Designing a minibinder against a peptidase M15C domain-containing protein

The target is a peptidase M15C domain-containing protein from Hyphomicrobiales.

Target sequence: MTWRPSSTPAAATSPPSRSPGNTPPTSRATACSSRRSPNIFAWTTTRSTRSSVWRRRSRLETRQGISRKQVLLMKWPNETAAELIAFYGNPVLHSSVNAKWERENIVDLVPPYAMRYSWGPPVTKLRLHRKCRDAFGEALLAIKRLYGTQQDIEAHRMHLTGGTLMVRLKRGSTKSWSTHAFGAAIDIDPQRNPFRSKWRPGFIPIEAARAFESCGLIWRGANGDRDPMHFQAVDRR

Sequence of the starting minibinder, the first parent: MKEIKIVKGFFELYAYLEKKGYYPQEQFRHEEGDKSVYVVFFTTKDFSKVIKATIRELKDGSFRAEIEEIK

Backbone model:
Amino acid sequence: MTWRPSSTPAAATSPPSRSPGNTPPTSRATACSSRRSPNIFAWTTTRSTRSSVWRRRSRLETRQGISRKQVLLMKWPNETAAELIAFYGNPVLHSSVNAKWERENIVDLVPPYAMRYSWGPPVTKLRLHRKCRDAFGEALLAIKRLYGTQQDIEAHRMHLTGGTLMVRLKRGSTKSWSTHAFGAAIDIDPQRNPFRSKWRPGFIPIEAARAFESCGLIWRGANGDRDPMHFQAVDRR
Amino acid sequence: MKEIKIVKGFFELYAYLEKKGYYPQEQFRHEEGDKSVYVVFFTTKDFSKVIKATIRELKDGSFRAEIEEIK
């Protein structure tokens, strides 16, 4: 949800970033520049140790080896109605949800750790477009690897979601569909990551956002964007 | 308390609830026989109130929404 929860006073409950004090290691935030940037080796230790010694292991660890076809397959549509519909199909029929489109295109993702909706209930399955479901699954798995335990995931609030699938227009638009309409986005912890805010300490941890970006997803809290809760399988342009 | 509203389409329901301060968050679908039933969750901006809408298509192509506050 790009704008609806963050346009509320919920943003006011996130004081300007005094709680974490120091910025997370922002030098790794450049990984958010996109999957088209070959930044898979920037998330870990020194490059010389990684690149020269572990060439065969990194081939396996890069999910079926680093192939030029895999890089090209990570390309998402630009955020225009025509390109979204061409890539993901049309979720709307007669000003309502297109059930045929949903049956054909929306698949389930069982979260790799316990998640809850920000309004309370546990998440049993996240509903996402078949073309991007696996990228979101890898991103959540990367969060699990990053923090290790459910307790640490929850301490970083990465277990809270504002949702994935919601067929609707963007606020204030008659022709711009939300990326959630295509099942191509997830909102994380919207209460502390309000819409229309630039990221600051106390919001989603930078290392968690970089974990999502390392899986090819676009973070709308990067590069001066003002939707820090929002991750999408849709390019900025 | 449950409210019943008949609407021509889902976006009419969303506009009605947004005027009341409830914003759509997530949608679900299940089948009852050969027809789809949608469940949509709406919240206030601060997430202090939650509405569940259960939506079924009627024979004339309109939709019956059963709207209830669940917390």

Structures and effects on binding alike are computed here, not measured.

The first design carries D46E. In the parent, the binder's D46 sits in a loop and only grazes the target's Q191. Against the parent, D46E likely ties on binding, and the parent stays. E46 now forms a hydrogen bond to Q191, but through its backbone. The side chain keeps its negative charge and gains only a little length, which may be why so little changes.

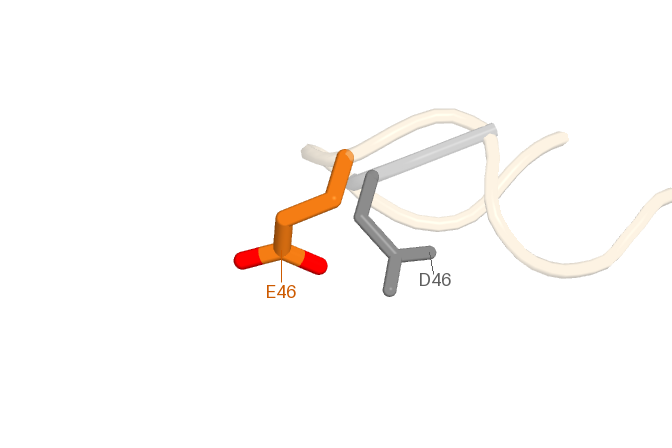
Close-up of D46E, with the old side chain in gray and the new one in orange; target residues would be blue, but none is close enough to be drawn. Only one of the repeated predictions is pictured each time, with dashes for its possible hydrogen bonds; the discussion ignores those that don't recur across predictions.

The next design carries Q25R. Q25 lies on the binder's second strand, where it packs against the target's W119. Predicted engagement of the target by the Q25R variant intensifies, and this design becomes the parent. R25 still packs against W119, so the contacts alone hardly explain the gain. One plausible reason is that arginine's longer side chain covers more of the aromatic ring.

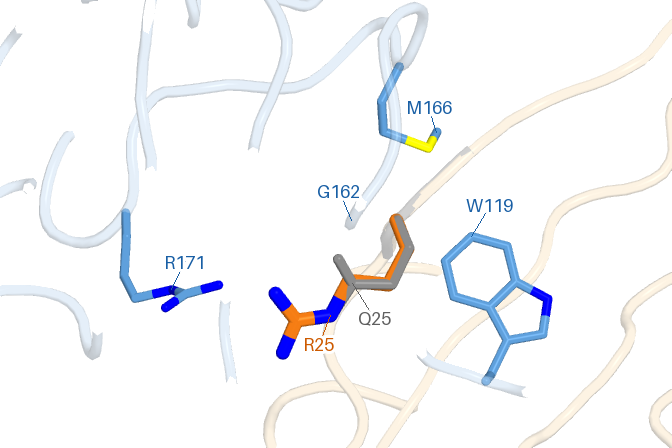
Close-up of Q25R, with the old binder laid onto the new pose and the target's W119, G162, M166 and R171 drawn.

E57K follows, on the fourth strand of the binder. E57 has no steady contact with the target. With E57K installed, the binder is expected to prove equivalent to its parent, which is kept. K57 finds no steady contact either, although elsewhere the binder's Y38 gains a hydrogen bond to the target's E102. Even a full reversal of charge probably matters little at a position that does not meet the target.

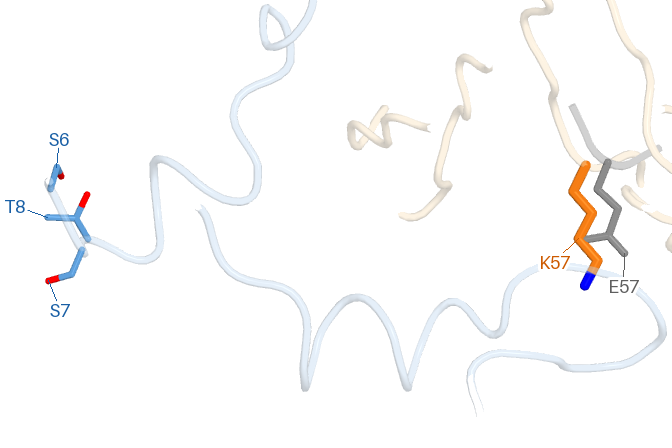
Close-up of E57K, with the target's S6, S7 and T8 drawn.

The next design combines P24E + H30N, both on the second strand. P24 packs against the target's M166 and R168, while H30 has no steady contact. Against the parent, P24E + H30N likely ties on binding, and the parent remains in place. E24 keeps both of proline's contacts and adds a salt bridge with the target's R171; N30 still touches nothing steadily. The new salt bridge may bring no net gain because charged groups must give up water to pair.

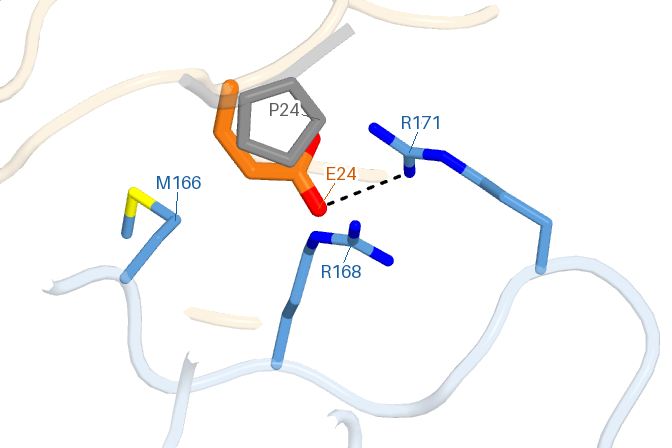
Close-up of P24E, with the target's M166, R168 and R171 drawn.

P24A tests the same position alone, again starting from proline's packing against M166 and R168. Predicted engagement by the P24A variant persists essentially unchanged, and the parent is retained. A24 holds on to M166 but loses R168, and the binder's R29 no longer comes close to the like-charged R127 of the target. Packing against R168 from this position is probably worth little, since a much smaller side chain does about as well.

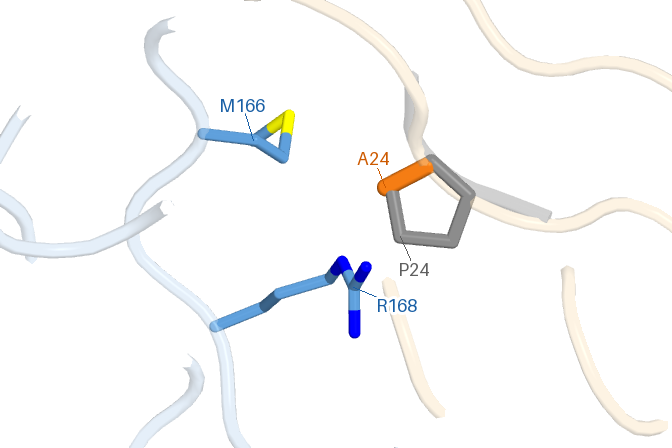
Close-up of P24A, with the target's M166 and R168 drawn.

D46G returns to the loop. In the current parent, D46 makes a backbone hydrogen bond to the target's Q191. With D46G installed, the binder is predicted to prove equivalent, and the parent does not change. G46 makes the same backbone hydrogen bond, while the binder's E26 loses its packing against L165. Because the bond to Q191 comes from the backbone, it can survive without any side chain at all, which probably accounts for the tolerance.

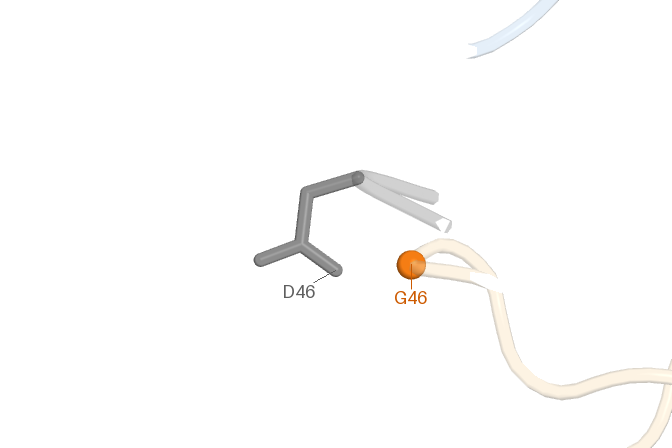
Close-up of D46G, with no target residue close enough to be drawn.

The next design combines F10G + E57H. F10, on the binder's first helix, packs against the target's S96 and V97 and makes a backbone hydrogen bond to S96; E57 still has no steady contact. Against the parent, F10G + E57H likely ties on binding, so the parent is kept. G10 loses the packing of the ring but retains the backbone bond to S96 and adds another, backbone to backbone, with S95. H57 touches nothing steadily, and Y38 both packs against E102 and hydrogen-bonds to it. These gains may offset the missing ring, though the paired mutations cannot be judged separately.

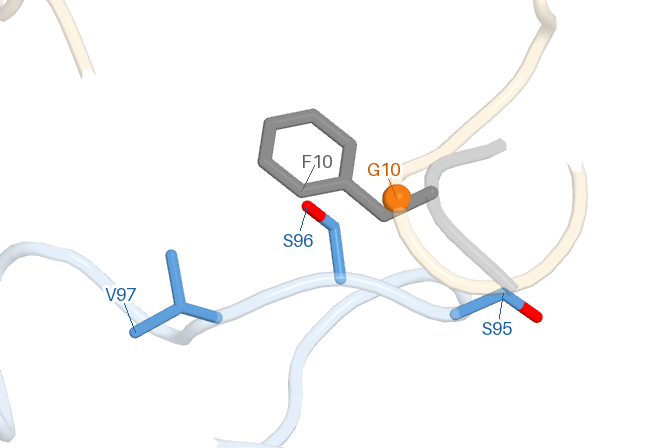
Close-up of F10G, with the target's S95, S96 and V97 drawn.

E31N changes another second-strand residue, one without steady contact in the parent. Predicted engagement by the E31N variant holds at the parent's level, and the parent stays. N31 also lacks a steady contact. Y38 gains a hydrogen bond to E102, and R29 moves out of reach of the like-charged R103. Neither rearrangement appears to carry much weight, and removing a charge that has no partner probably costs little.

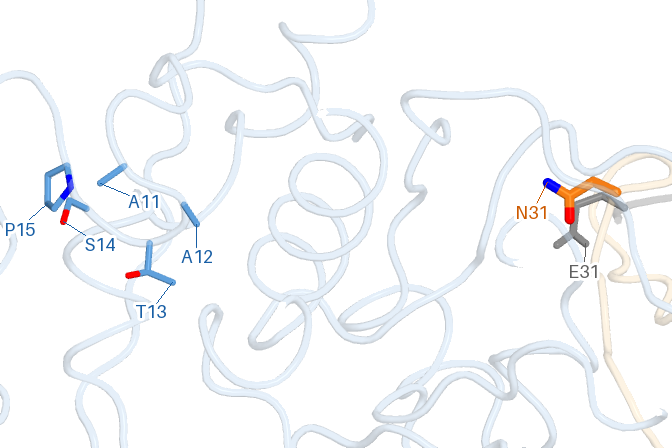
Close-up of E31N, with the target's A11, A12, T13, S14 and P15 drawn.

E26I + R29V changes two second-strand residues that are both in the interface. E26 packs against the target's Y117, W119, G163 and L165, and its side chain hydrogen-bonds to T164 and to the backbone of T164 and L165. R29 forms a salt bridge with E102 and packs against E102 and R103, though it also lies near the positive charges of R103 and R127. With both mutations installed, the binder is predicted to prove inferior, and the parent is retained. I26 keeps the packing against Y117, W119 and G163 but none of the hydrogen bonds; V29 keeps only packing against E102. The likely reason is that neither aliphatic side chain can replace the polar and charged interactions, but the share of each mutation is unknown.

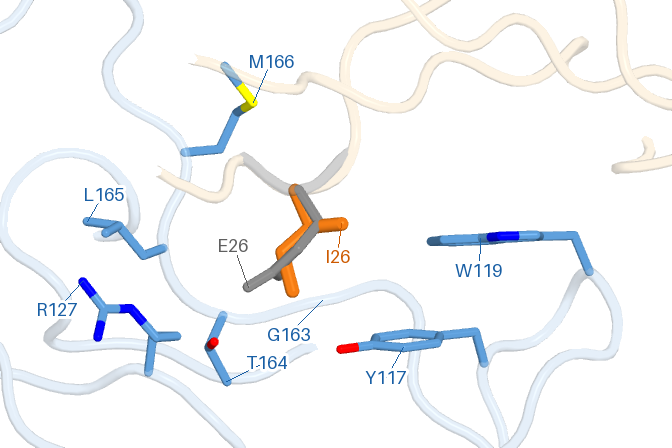
Close-up of E26I, with the target's Y117, W119, R127, G163, T164, L165 and M166 drawn.

E26W changes position 26 alone, replacing the same packing and hydrogen-bonding glutamate. Against the parent, E26W likely loses on binding, and the parent stays. W26 packs against Y117, W119, G162 and G163 but makes no hydrogen bond to T164 or L165. Nearby, the binder's R25 and T43 lose their packing against W119. Tryptophan offers a large aromatic surface but no carboxylate, so it probably cannot repay the lost hydrogen bonds.

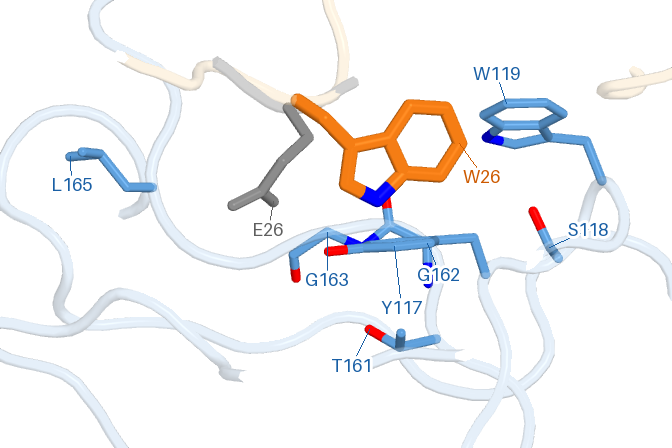
Close-up of E26W, with the target's Y117, S118, W119, T161, G162, G163 and L165 drawn.

E57Q revisits the fourth strand, where E57 has no steady contact. Predicted engagement by the E57Q variant is about the same as before, and the parent is unchanged. Q57 remains without a steady contact, while Y38 again gains a hydrogen bond to E102. Neutralizing the charge probably matters little this far from any lasting contact with the target.

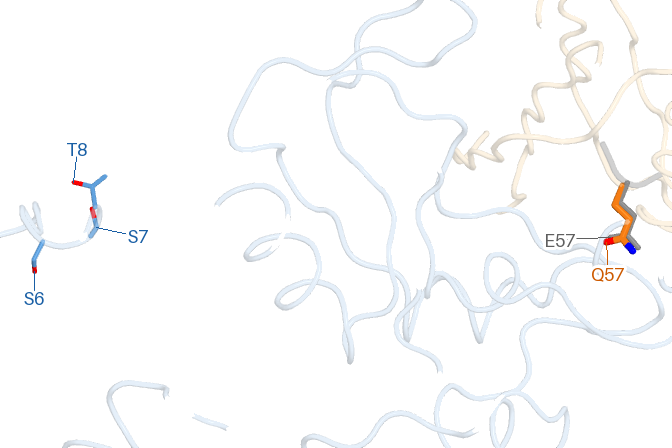
Close-up of E57Q, with the target's S6, S7 and T8 drawn.

F63M alters the binder's fifth strand, where F63 packs against the target's S96. With F63M installed, the binder is expected to prove equivalent, and the parent is kept. M63 scarcely reaches S96. A single contact with a small serine probably contributes little, so its weakening is tolerated.

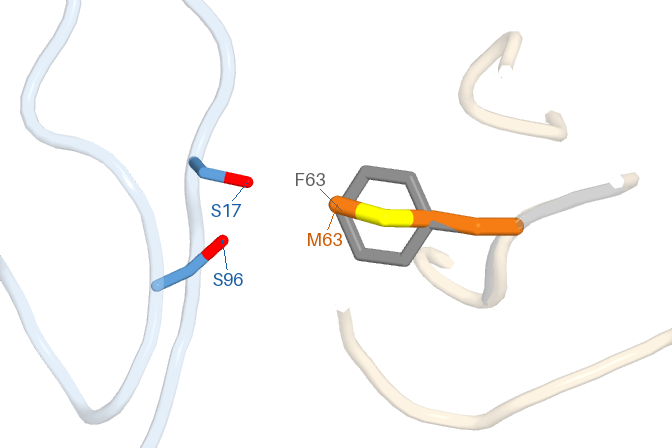
Close-up of F63M, with the old binder laid onto the new pose and the target's S17 and S96 drawn.

The next design combines Q27L + E31D on the second strand. Q27 packs against the target's L165, M166 and V167, its side chain hydrogen-bonds to the backbone of V167, and its own backbone bonds to R127 and L165. E31 has no steady contact. Against the parent, Q27L + E31D likely wins on binding and becomes the new parent. L27 packs against V97, M166 and V167 and keeps both backbone bonds, though it gives up the side-chain one. D31 forms a salt bridge with R103, and the binder's Y14 gains a hydrogen bond to the backbone of V167. A greasy side chain among hydrophobic neighbors and a new charge pair could each help; the two mutations came together, so the credit cannot be divided.

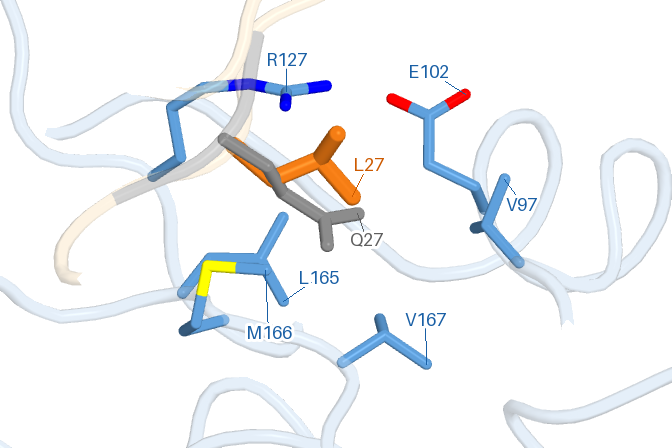
Close-up of Q27L, with the target's V97, E102, R127, L165, M166 and V167 drawn.

L27E then changes that leucine alone, with its packing against V97, M166 and V167 and its backbone bonds to R127 and L165. Predicted engagement by the L27E variant wanes, and the parent stays. E27 keeps the packing and the backbone bonds, and even adds a side-chain hydrogen bond to the backbone of V167. However, it sits near the like-charged E102, and Y14 loses its own bond to V167. A negative charge is probably a poor fit beside E102 and among hydrophobic side chains.

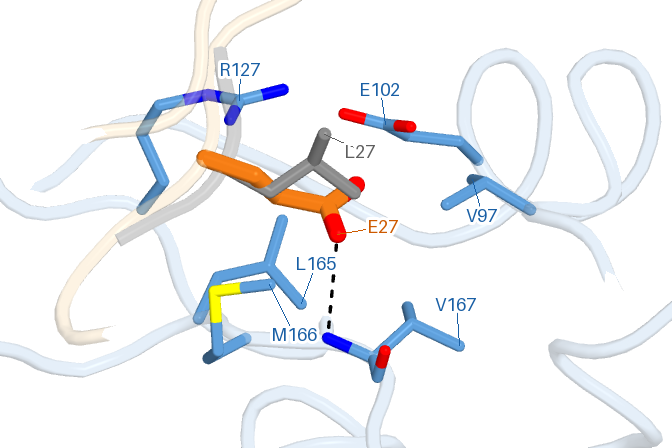
Close-up of L27E, with the old binder laid onto the new pose and the target's V97, E102, R127, L165, M166 and V167 drawn.

G9Q + R25D joins a loop mutation to one on the second strand. G9 lies just at the edge of contact with the target's H94, S95 and S96; R25 packs against W119 and sits near the like-charged R171. With both mutations installed, the binder is predicted to prove far inferior, and the parent is retained. The model no longer places this binder on the target with confidence, so there are no new contacts to interpret. Added bulk at position 9 and the loss of arginine's long side chain at 25 are both possible causes, and nothing here separates them.

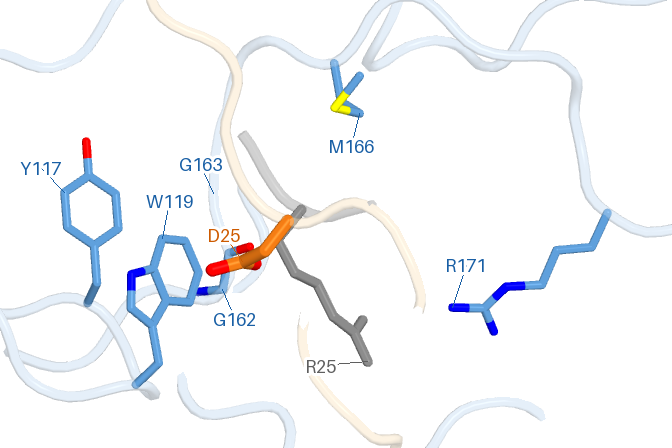
Close-up of R25D, with the variant laid onto the parent's pose and the target's Y117, W119, G162, G163, M166 and R171 drawn.

R29H + F63L changes the arginine that pairs with E102 and packs against E102 and R103, together with the phenylalanine that packs against S96. Against the parent, R29H + F63L likely loses on binding, and the parent stays. H29 still packs against E102 and hydrogen-bonds to it, but the salt bridge and the contact with R103 are gone. L63 scarcely touches S96, and the binder's F10 and F11 lose backbone bonds to S96 and S95. Histidine is shorter and usually uncharged, so it is probably a weaker partner for E102, although the leucine may share the blame.

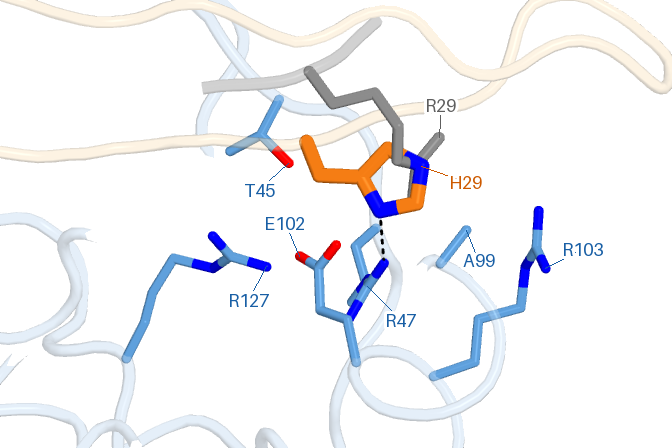
Close-up of R29H, with the target's T45, R47, A99, E102, R103 and R127 drawn.

The best design overall is therefore the one carrying Q25R, Q27L and E31D, which is predicted to bind better than the starting minibinder.

Final sequence: MKEIKIVKGFFELYAYLEKKGYYPRELFRHDEGDKSVYVVFFTTKDFSKVIKATIRELKDGSFRAEIEEIK

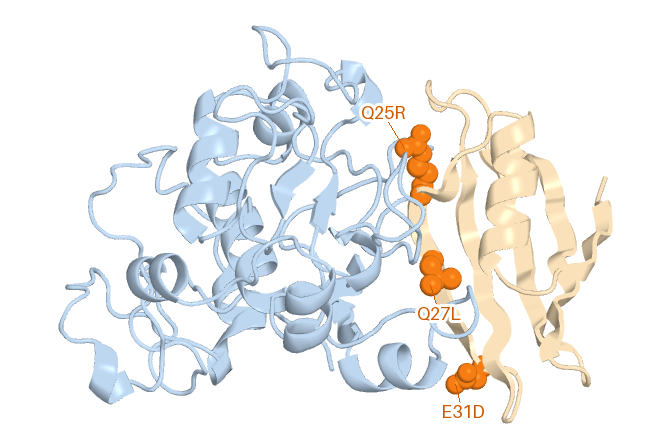
The whole final complex, with the target in pale blue, the binder in pale orange and the side chains that differ from the start shown as orange spheres.

For this target, the predictions favor a binder whose second strand carries much of the interface. Position 26 wants a glutamate that can hydrogen-bond around T164 and L165; a large aromatic there is unfavorable, and isoleucine did poorly alongside a second mutation. Position 27 favors leucine over glutamate, in keeping with its neighbors V97, M166 and V167 and the nearby negative charge of E102. Position 25 favors arginine over glutamine against W119, while aspartate is doubtful, having been tried only with G9Q. Position 29 appears to want arginine, to pair with E102, though both of its replacements came with other mutations. Aspartate at 31 may help by pairing with R103, but its share of the gain is unresolved. Elsewhere there is more freedom: positions 24, 46 and 57 accept varied side chains with little predicted effect, position 63 accepts methionine, and position 10 may tolerate even glycine. What to avoid, above all, is giving up the polar contacts of E26 for bulk, or placing a negative charge at position 27. A new salt bridge or hydrogen bond is no guarantee of a gain either, as P24E + H30N and L27E both suggest.